Edits to a minibinder against a Runella LytTR-type protein

The target is an HTH LytTR-type domain-containing protein from Runella sp.

Target sequence: MIALTQPNLPAFTQLSLLGGHVRIDFCDIVFIEGQGNYTKFHTREGQRILTSKSLSFYRETLPAEFLRVHKSYFVNSLFIKALDKEVVLLTNEVSIPVSRRRRREIKLQTSLQKI

Starting binder sequence: MFKFTAKVISDVRKVAKKLAKEGPVDFKNKKHVKKVLKLYEKVGIKNGMSKKDAKKVAKVHVRRMRGRKKSIFSAGRVARAMEGVFNLFQVLNQ

Every structure and change in binding here comes from prediction, not measurement.

The binder is changed by Ala81 to His and Glu83 to Arg, both in helix 4. What follows for predicted binding is impairment. The original residues only graze target Glu65 and Leu78, respectively, and the variant has no reliable placement to explain the loss. The starting design remains the parent sequence, on which edits are made.

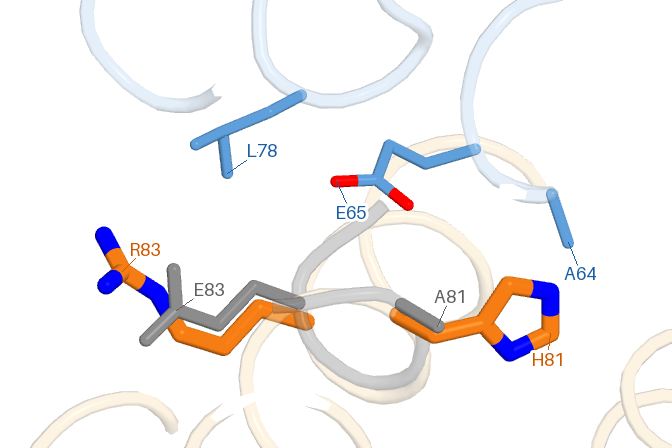
Ala81 to His and Glu83 to Arg, with old side chains gray, new ones orange, and target Ala64, Glu65 and Leu78 blue. Throughout, dashed lines are the polar contacts of just the one model drawn; a bond that most other predictions lack is treated as absent in the text.

Should Phe4 to Leu, Ser10 to Lys, Arg64 to Met and Glu83 to Leu be made, recognition of the target is predicted to improve. Binder position 4 leaves target Leu78, while Met64 in helix 3 still rests on target Ala64 without arginine's backbone hydrogen bond. The binder shifts, bringing its loop residues Arg68 and Lys69 to target Arg59 and Glu60. No single edit can be credited, and all four enter the parent sequence.

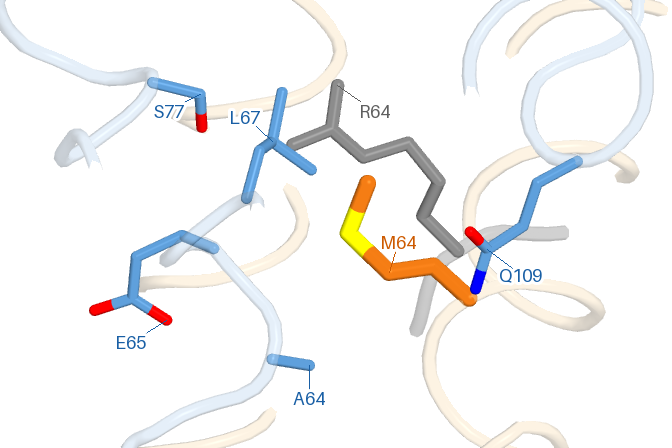
Arg64 to Met, with target Ala64, Glu65 and Leu67.

The modelled interaction between the target and the Arg68 to Met variant is essentially unaffected. This loop residue gives up hydrogen bonds to the backbone of target Arg59 and Leu62 but adds packing on target Pro63, while binder Lys69 gains a salt bridge to target Glu60. These changes may cancel out. The edit is not kept.

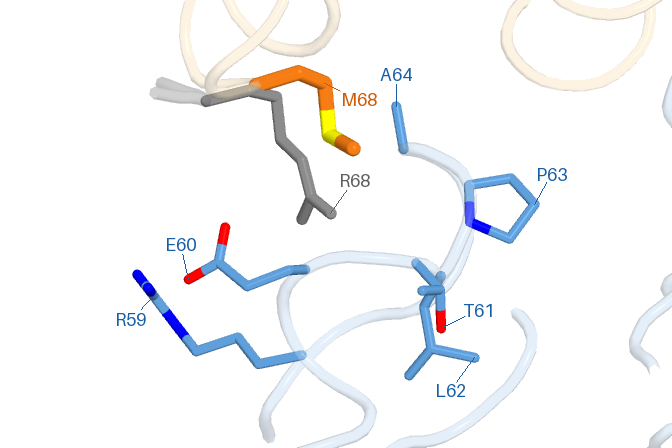
Arg68 to Met, with target Arg59 through Ala64.

The binder takes Leu4 to Met, Arg77 to Tyr, Arg80 to Gly and Asn87 to Phe. The predicted result is severe impairment. In the parent sequence, Arg80 lies against target Phe12, Cys27 and Glu65, and Asn87 hydrogen-bonds to the backbone of target Ser77, Leu78 and Ile80. Glycine cannot supply that packing, nor phenylalanine those bonds, but the variant cannot be placed confidently and the cause stays open. It is dropped.

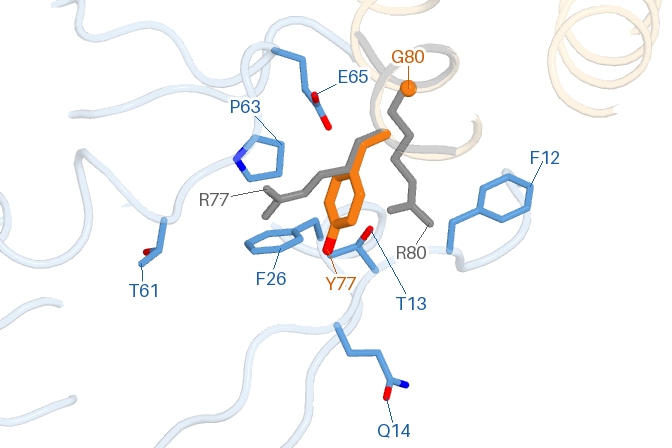
Arg80 to Gly and Arg77 to Tyr, overlaid on the parent pose, with target Phe12, Thr61 and Glu65.

Should Asn47 to His accompany Arg68 to Met, recognition is expected to continue about unaltered. Position 47 in helix 2 has no lasting target contact with either side chain, and binder Met68 again trades backbone hydrogen bonds for packing on target Pro63. The parent sequence stands.

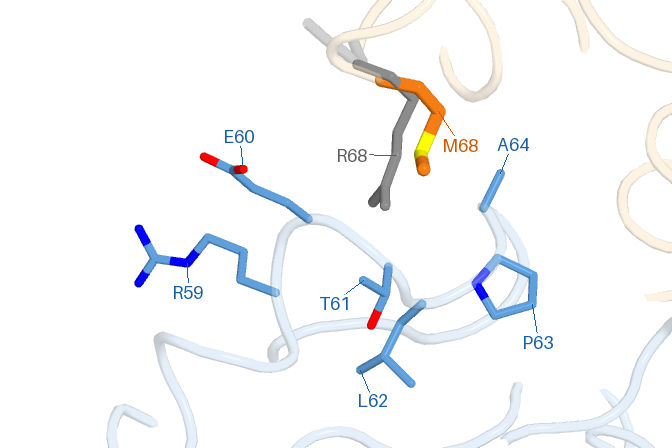
Arg68 to Met, with target Arg59, Leu62 and Pro63.

The computed interaction between the target and the Arg80 to Met variant benefits. This helix 4 residue loses its salt bridge to target Asp25 and now lies against target Leu9 and Cys27, while binder Arg77 regains a salt bridge to target Glu65. The largely nonpolar patch appears to prefer a flexible, uncharged side chain. Met80 is carried forward.

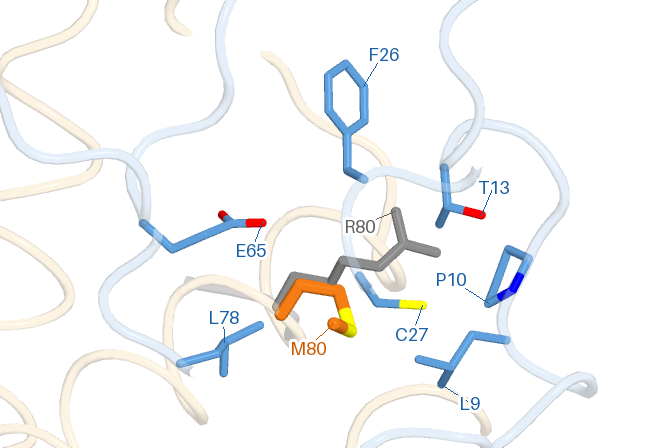
Arg80 to Met, with target Leu9, Pro10 and Cys27.

The binder is changed by Ala6 to Asp in helix 1 and Gly44 to Ala in helix 2. Enhanced binding is predicted. Neither position holds a target contact before or after, so direct contacts do not explain the gain, though alanine may steady the helix better than glycine. Both edits are kept.

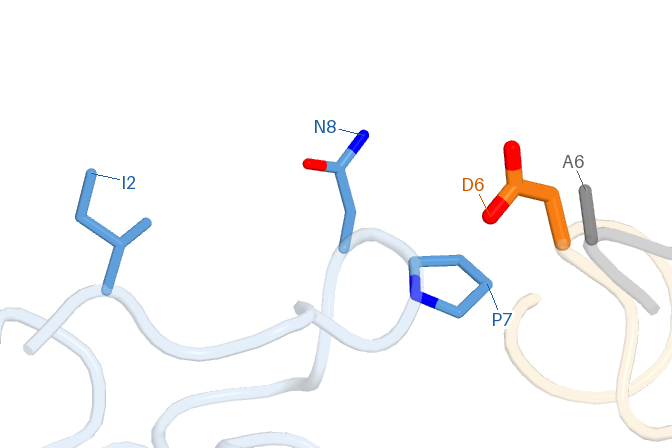
Ala6 to Asp, with target Ile2, Pro7 and Asn8.

Should Arg68 to Tyr be made, predicted recognition will deteriorate sharply. Arginine hydrogen-bonds to the backbone of target Glu60 and Leu62, whereas tyrosine bonds to that of Leu62, Pro63 and Ala64. Binder Lys69 also loses its packing on target Glu60, and binder Asn87 on target Leu78. The rigid ring may fit locally at a cost to the wider interface. Arg68 stays.

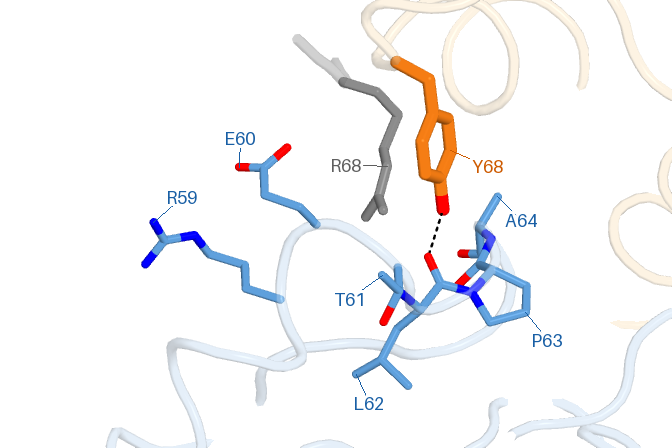
Arg68 to Tyr, with target Glu60, Leu62, Pro63 and Ala64.

With Lys69 to Ile and Gly76 to Asp, the modelled interaction suffers. Isoleucine in the binder's loop hardly reaches target Glu60, where lysine had packed, and Asp76 in helix 4 meets target Phe12. Removing a positive charge beside a glutamate and pressing a carboxylate against an aromatic ring are both plausible costs. Neither edit is kept.

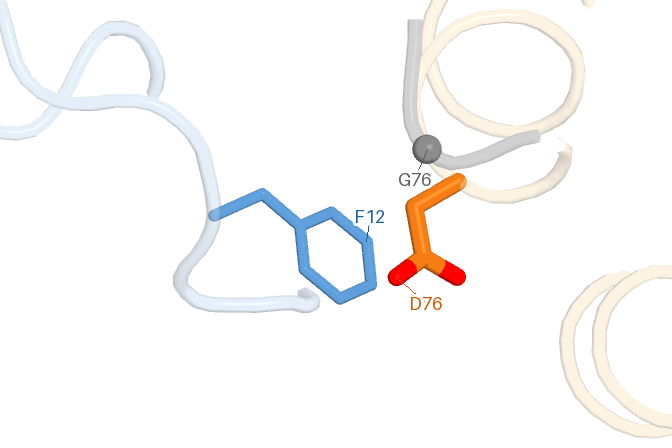
Gly76 to Asp, with target Phe12.

The binder receives Asp6 to Phe, Ala79 to Leu, Leu83 to Ile and Asn93 to Asp. What follows is a large predicted impairment. Binder Ala79 and Leu83 had sat against target Phe12 and Pro10, where extra bulk or altered branching may fit poorly. No dependable pose emerges to check this, and the variant is discarded.

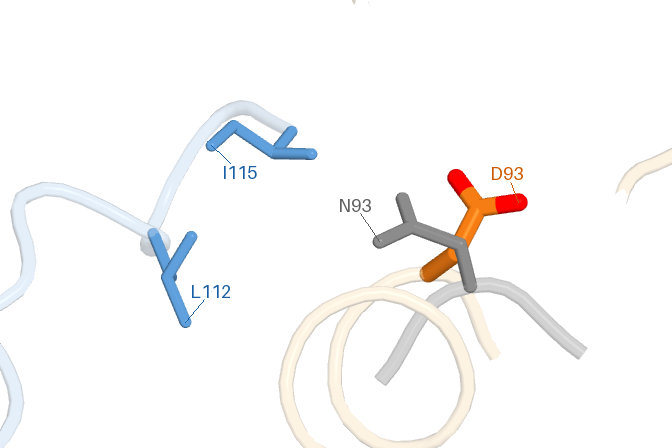
Asn93 to Asp, with target Leu112 and Ile115.

Should Arg77 to Met and Leu88 to Arg be made in helix 4, recognition is expected to deteriorate greatly. Met77 keeps contact with target Pro63 but loses Thr13 and Thr61. Binder position 88 moves from target Leu67 and Ser77 to Thr110, and binder Val91 comes off target Ile80. Charge may be unwelcome in leucine's largely nonpolar site, although the edits are not separated. Both are dropped.

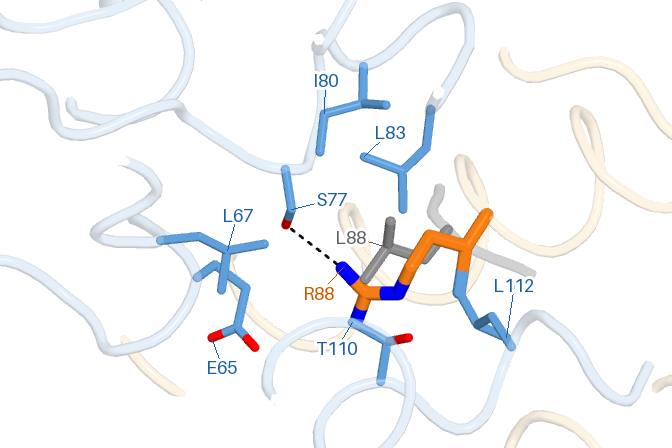
Leu88 to Arg, with target Leu67, Ser77, Ile80 and Thr110.

For the variant with Ala54 to Phe and Arg77 to Glu, the predicted interaction benefits. Phe54 in helix 3 makes no persistent target contact, and Glu77 only brushes target Thr13, giving up Thr61 and Pro63. Elsewhere, binder Val60, Arg68 and Leu88 gain contacts with target Leu108, Arg59 and Ile80, respectively, so the benefit may be indirect. Both edits join the parent sequence.

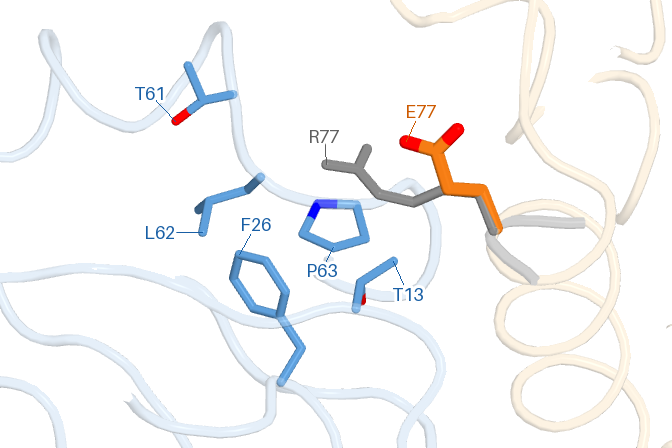
Arg77 to Glu, with target Thr13, Thr61 and Pro63.

The binder is changed by Arg13 to Met, Met64 to Lys, Arg68 to Lys and Leu88 to Lys. Computed binding is heavily impaired. Binder Met64 had covered target Ala64 and Leu67, and binder Leu88 had met target Ser77, Ile80 and Gln109. Burying lysines there is probably costly, but no trustworthy pose is available and no edit is isolated. The parent sequence is retained.

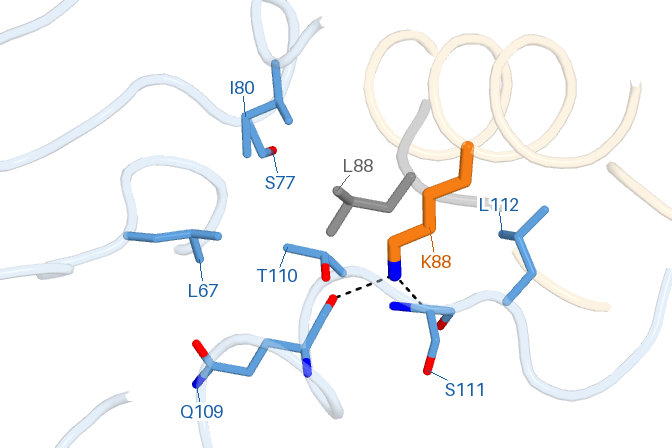
Leu88 to Lys, with target Ser77, Ile80 and Gln109.

Should Ile9 to Leu and Leu88 to Phe be made, modelled recognition will fall steeply. Leu9 in helix 1 gains packing on target Ala3 and Leu9. Binder Phe88 reaches target Leu67 and Leu83 while leaving Gln109, and binder Val60 and Asn87 lose their packing on target Leu108 and Leu78. The ring may be too bulky for this site despite being nonpolar. Neither edit is adopted.

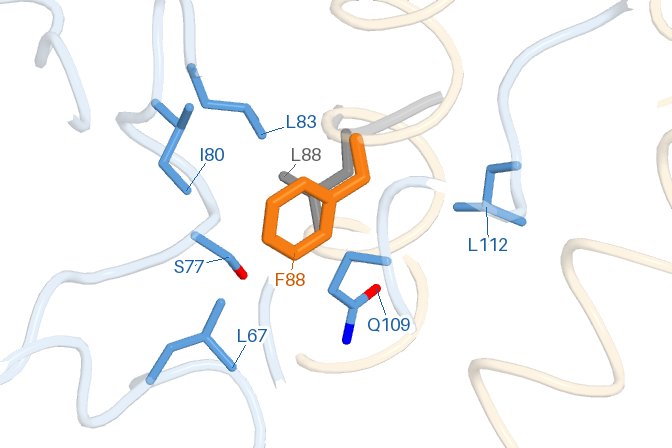
Leu88 to Phe, with target Leu67, Ser77, Ile80 and Leu83.

With Arg13 to Ala and Arg68 to Lys, the predicted interaction is about the same. Alanine in helix 1 gives up contacts with target Asn8 and Pro10, which seem dispensable. Lysine, also long and positive, preserves the loop's hydrogen bonds to the backbone of target Arg59 and Leu62. The parent sequence is unchanged.

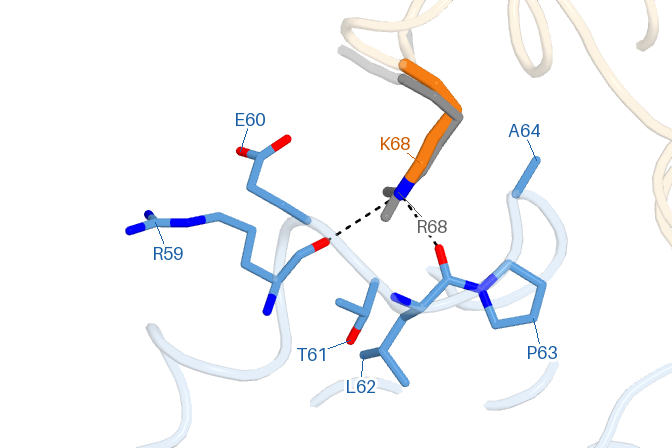
Arg68 to Lys, with target Arg59, Leu62 and Ala64.

The binder takes Arg63 to Leu, Leu83 to Gly, Phe89 to Ile and Leu92 to Met. What follows for predicted binding is strong impairment. The pose shifts, and the edited positions lose target Leu108, Pro10, Lys114 and Gln113, respectively. The salt bridge from binder Asp53 to target Lys114 also breaks. Lost packing, or glycine loosening helix 4, could be responsible. The variant is set aside.

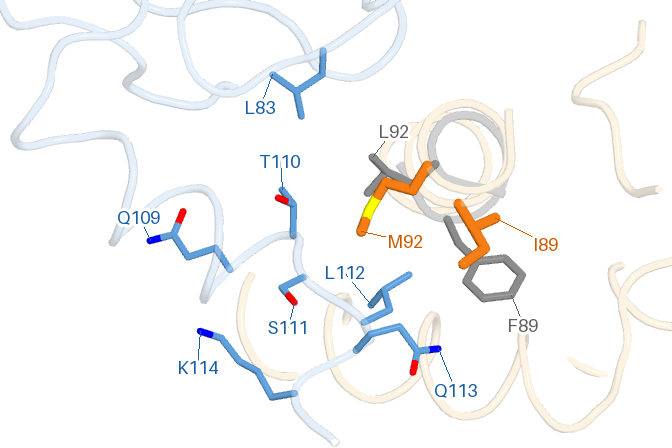
Leu92 to Met and Phe89 to Ile, with target Thr110, Leu112, Gln113 and Lys114.

Should Asn87 to His be made, recognition is predicted to continue much as before. Histidine keeps the packing on target Leu78 and the hydrogen bond to the backbone of target Ile80, but loses the bond to Ser77. Another polar side chain apparently does enough of the same job. Asn87 stays.

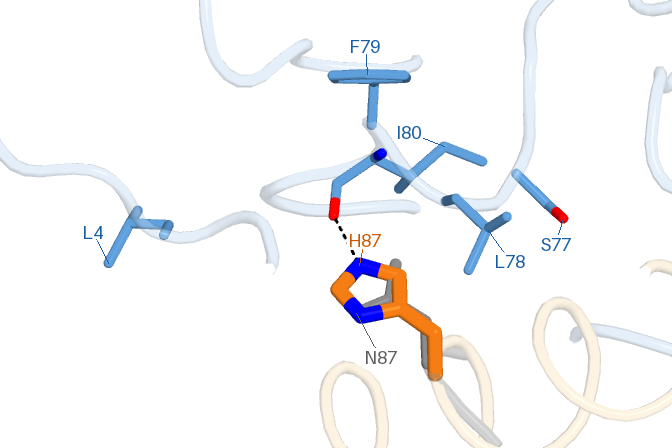
Asn87 to His, with target Ser77, Leu78 and Ile80.

The best design carries Phe4 to Leu, Ala6 to Asp, Ser10 to Lys, Gly44 to Ala, Ala54 to Phe, Arg64 to Met, Arg77 to Glu, Arg80 to Met and Glu83 to Leu. It is predicted to bind far better than the start, with a confidently modelled interface.

Final binder sequence: MFKLTDKVIKDVRKVAKKLAKEGPVDFKNKKHVKKVLKLYEKVAIKNGMSKKDFKKVAKVHVRMMRGRKKSIFSAGEVAMAMLGVFNLFQVLNQ

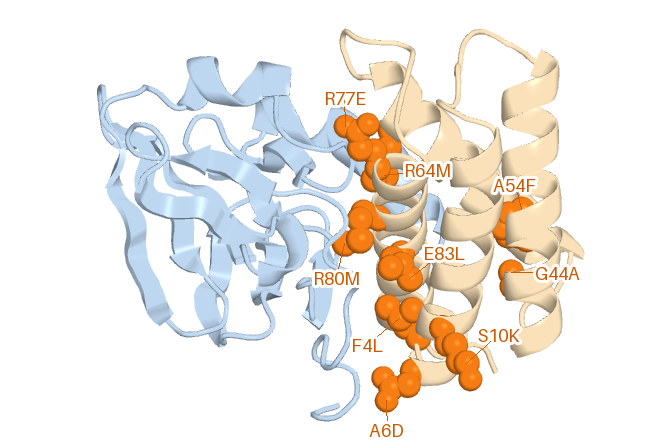
The final complex, with the target pale blue, the binder pale orange, and side chains that differ from the start as orange spheres.

The predictions favor a largely nonpolar face on binder helices 3 and 4. Ala79, Met80 and Leu83 cover the target patch of Pro10, Phe12 and Cys27, with methionine at 80 the only gain traced to a single edit. Binder Met64 meets target Ala64 and Leu67, binder Leu88 and Val91 meet target Ile80, and binder Val60, Phe89 and Leu92 line the target stretch from Leu108 to Lys114. Around this packing, the predictions favor a hydrogen-bonding side chain at binder position 87, either Asn or His, and a long, flexible one at 68, where Arg, Lys and Met all serve. Arginine is not needed at 77.

The clearest thing to avoid is tyrosine at 68. The predictions also disfavor charge or an aromatic ring at 88, glycine at 80 or 83, and Ile69 paired with Asp76, although each of these appears only alongside other edits.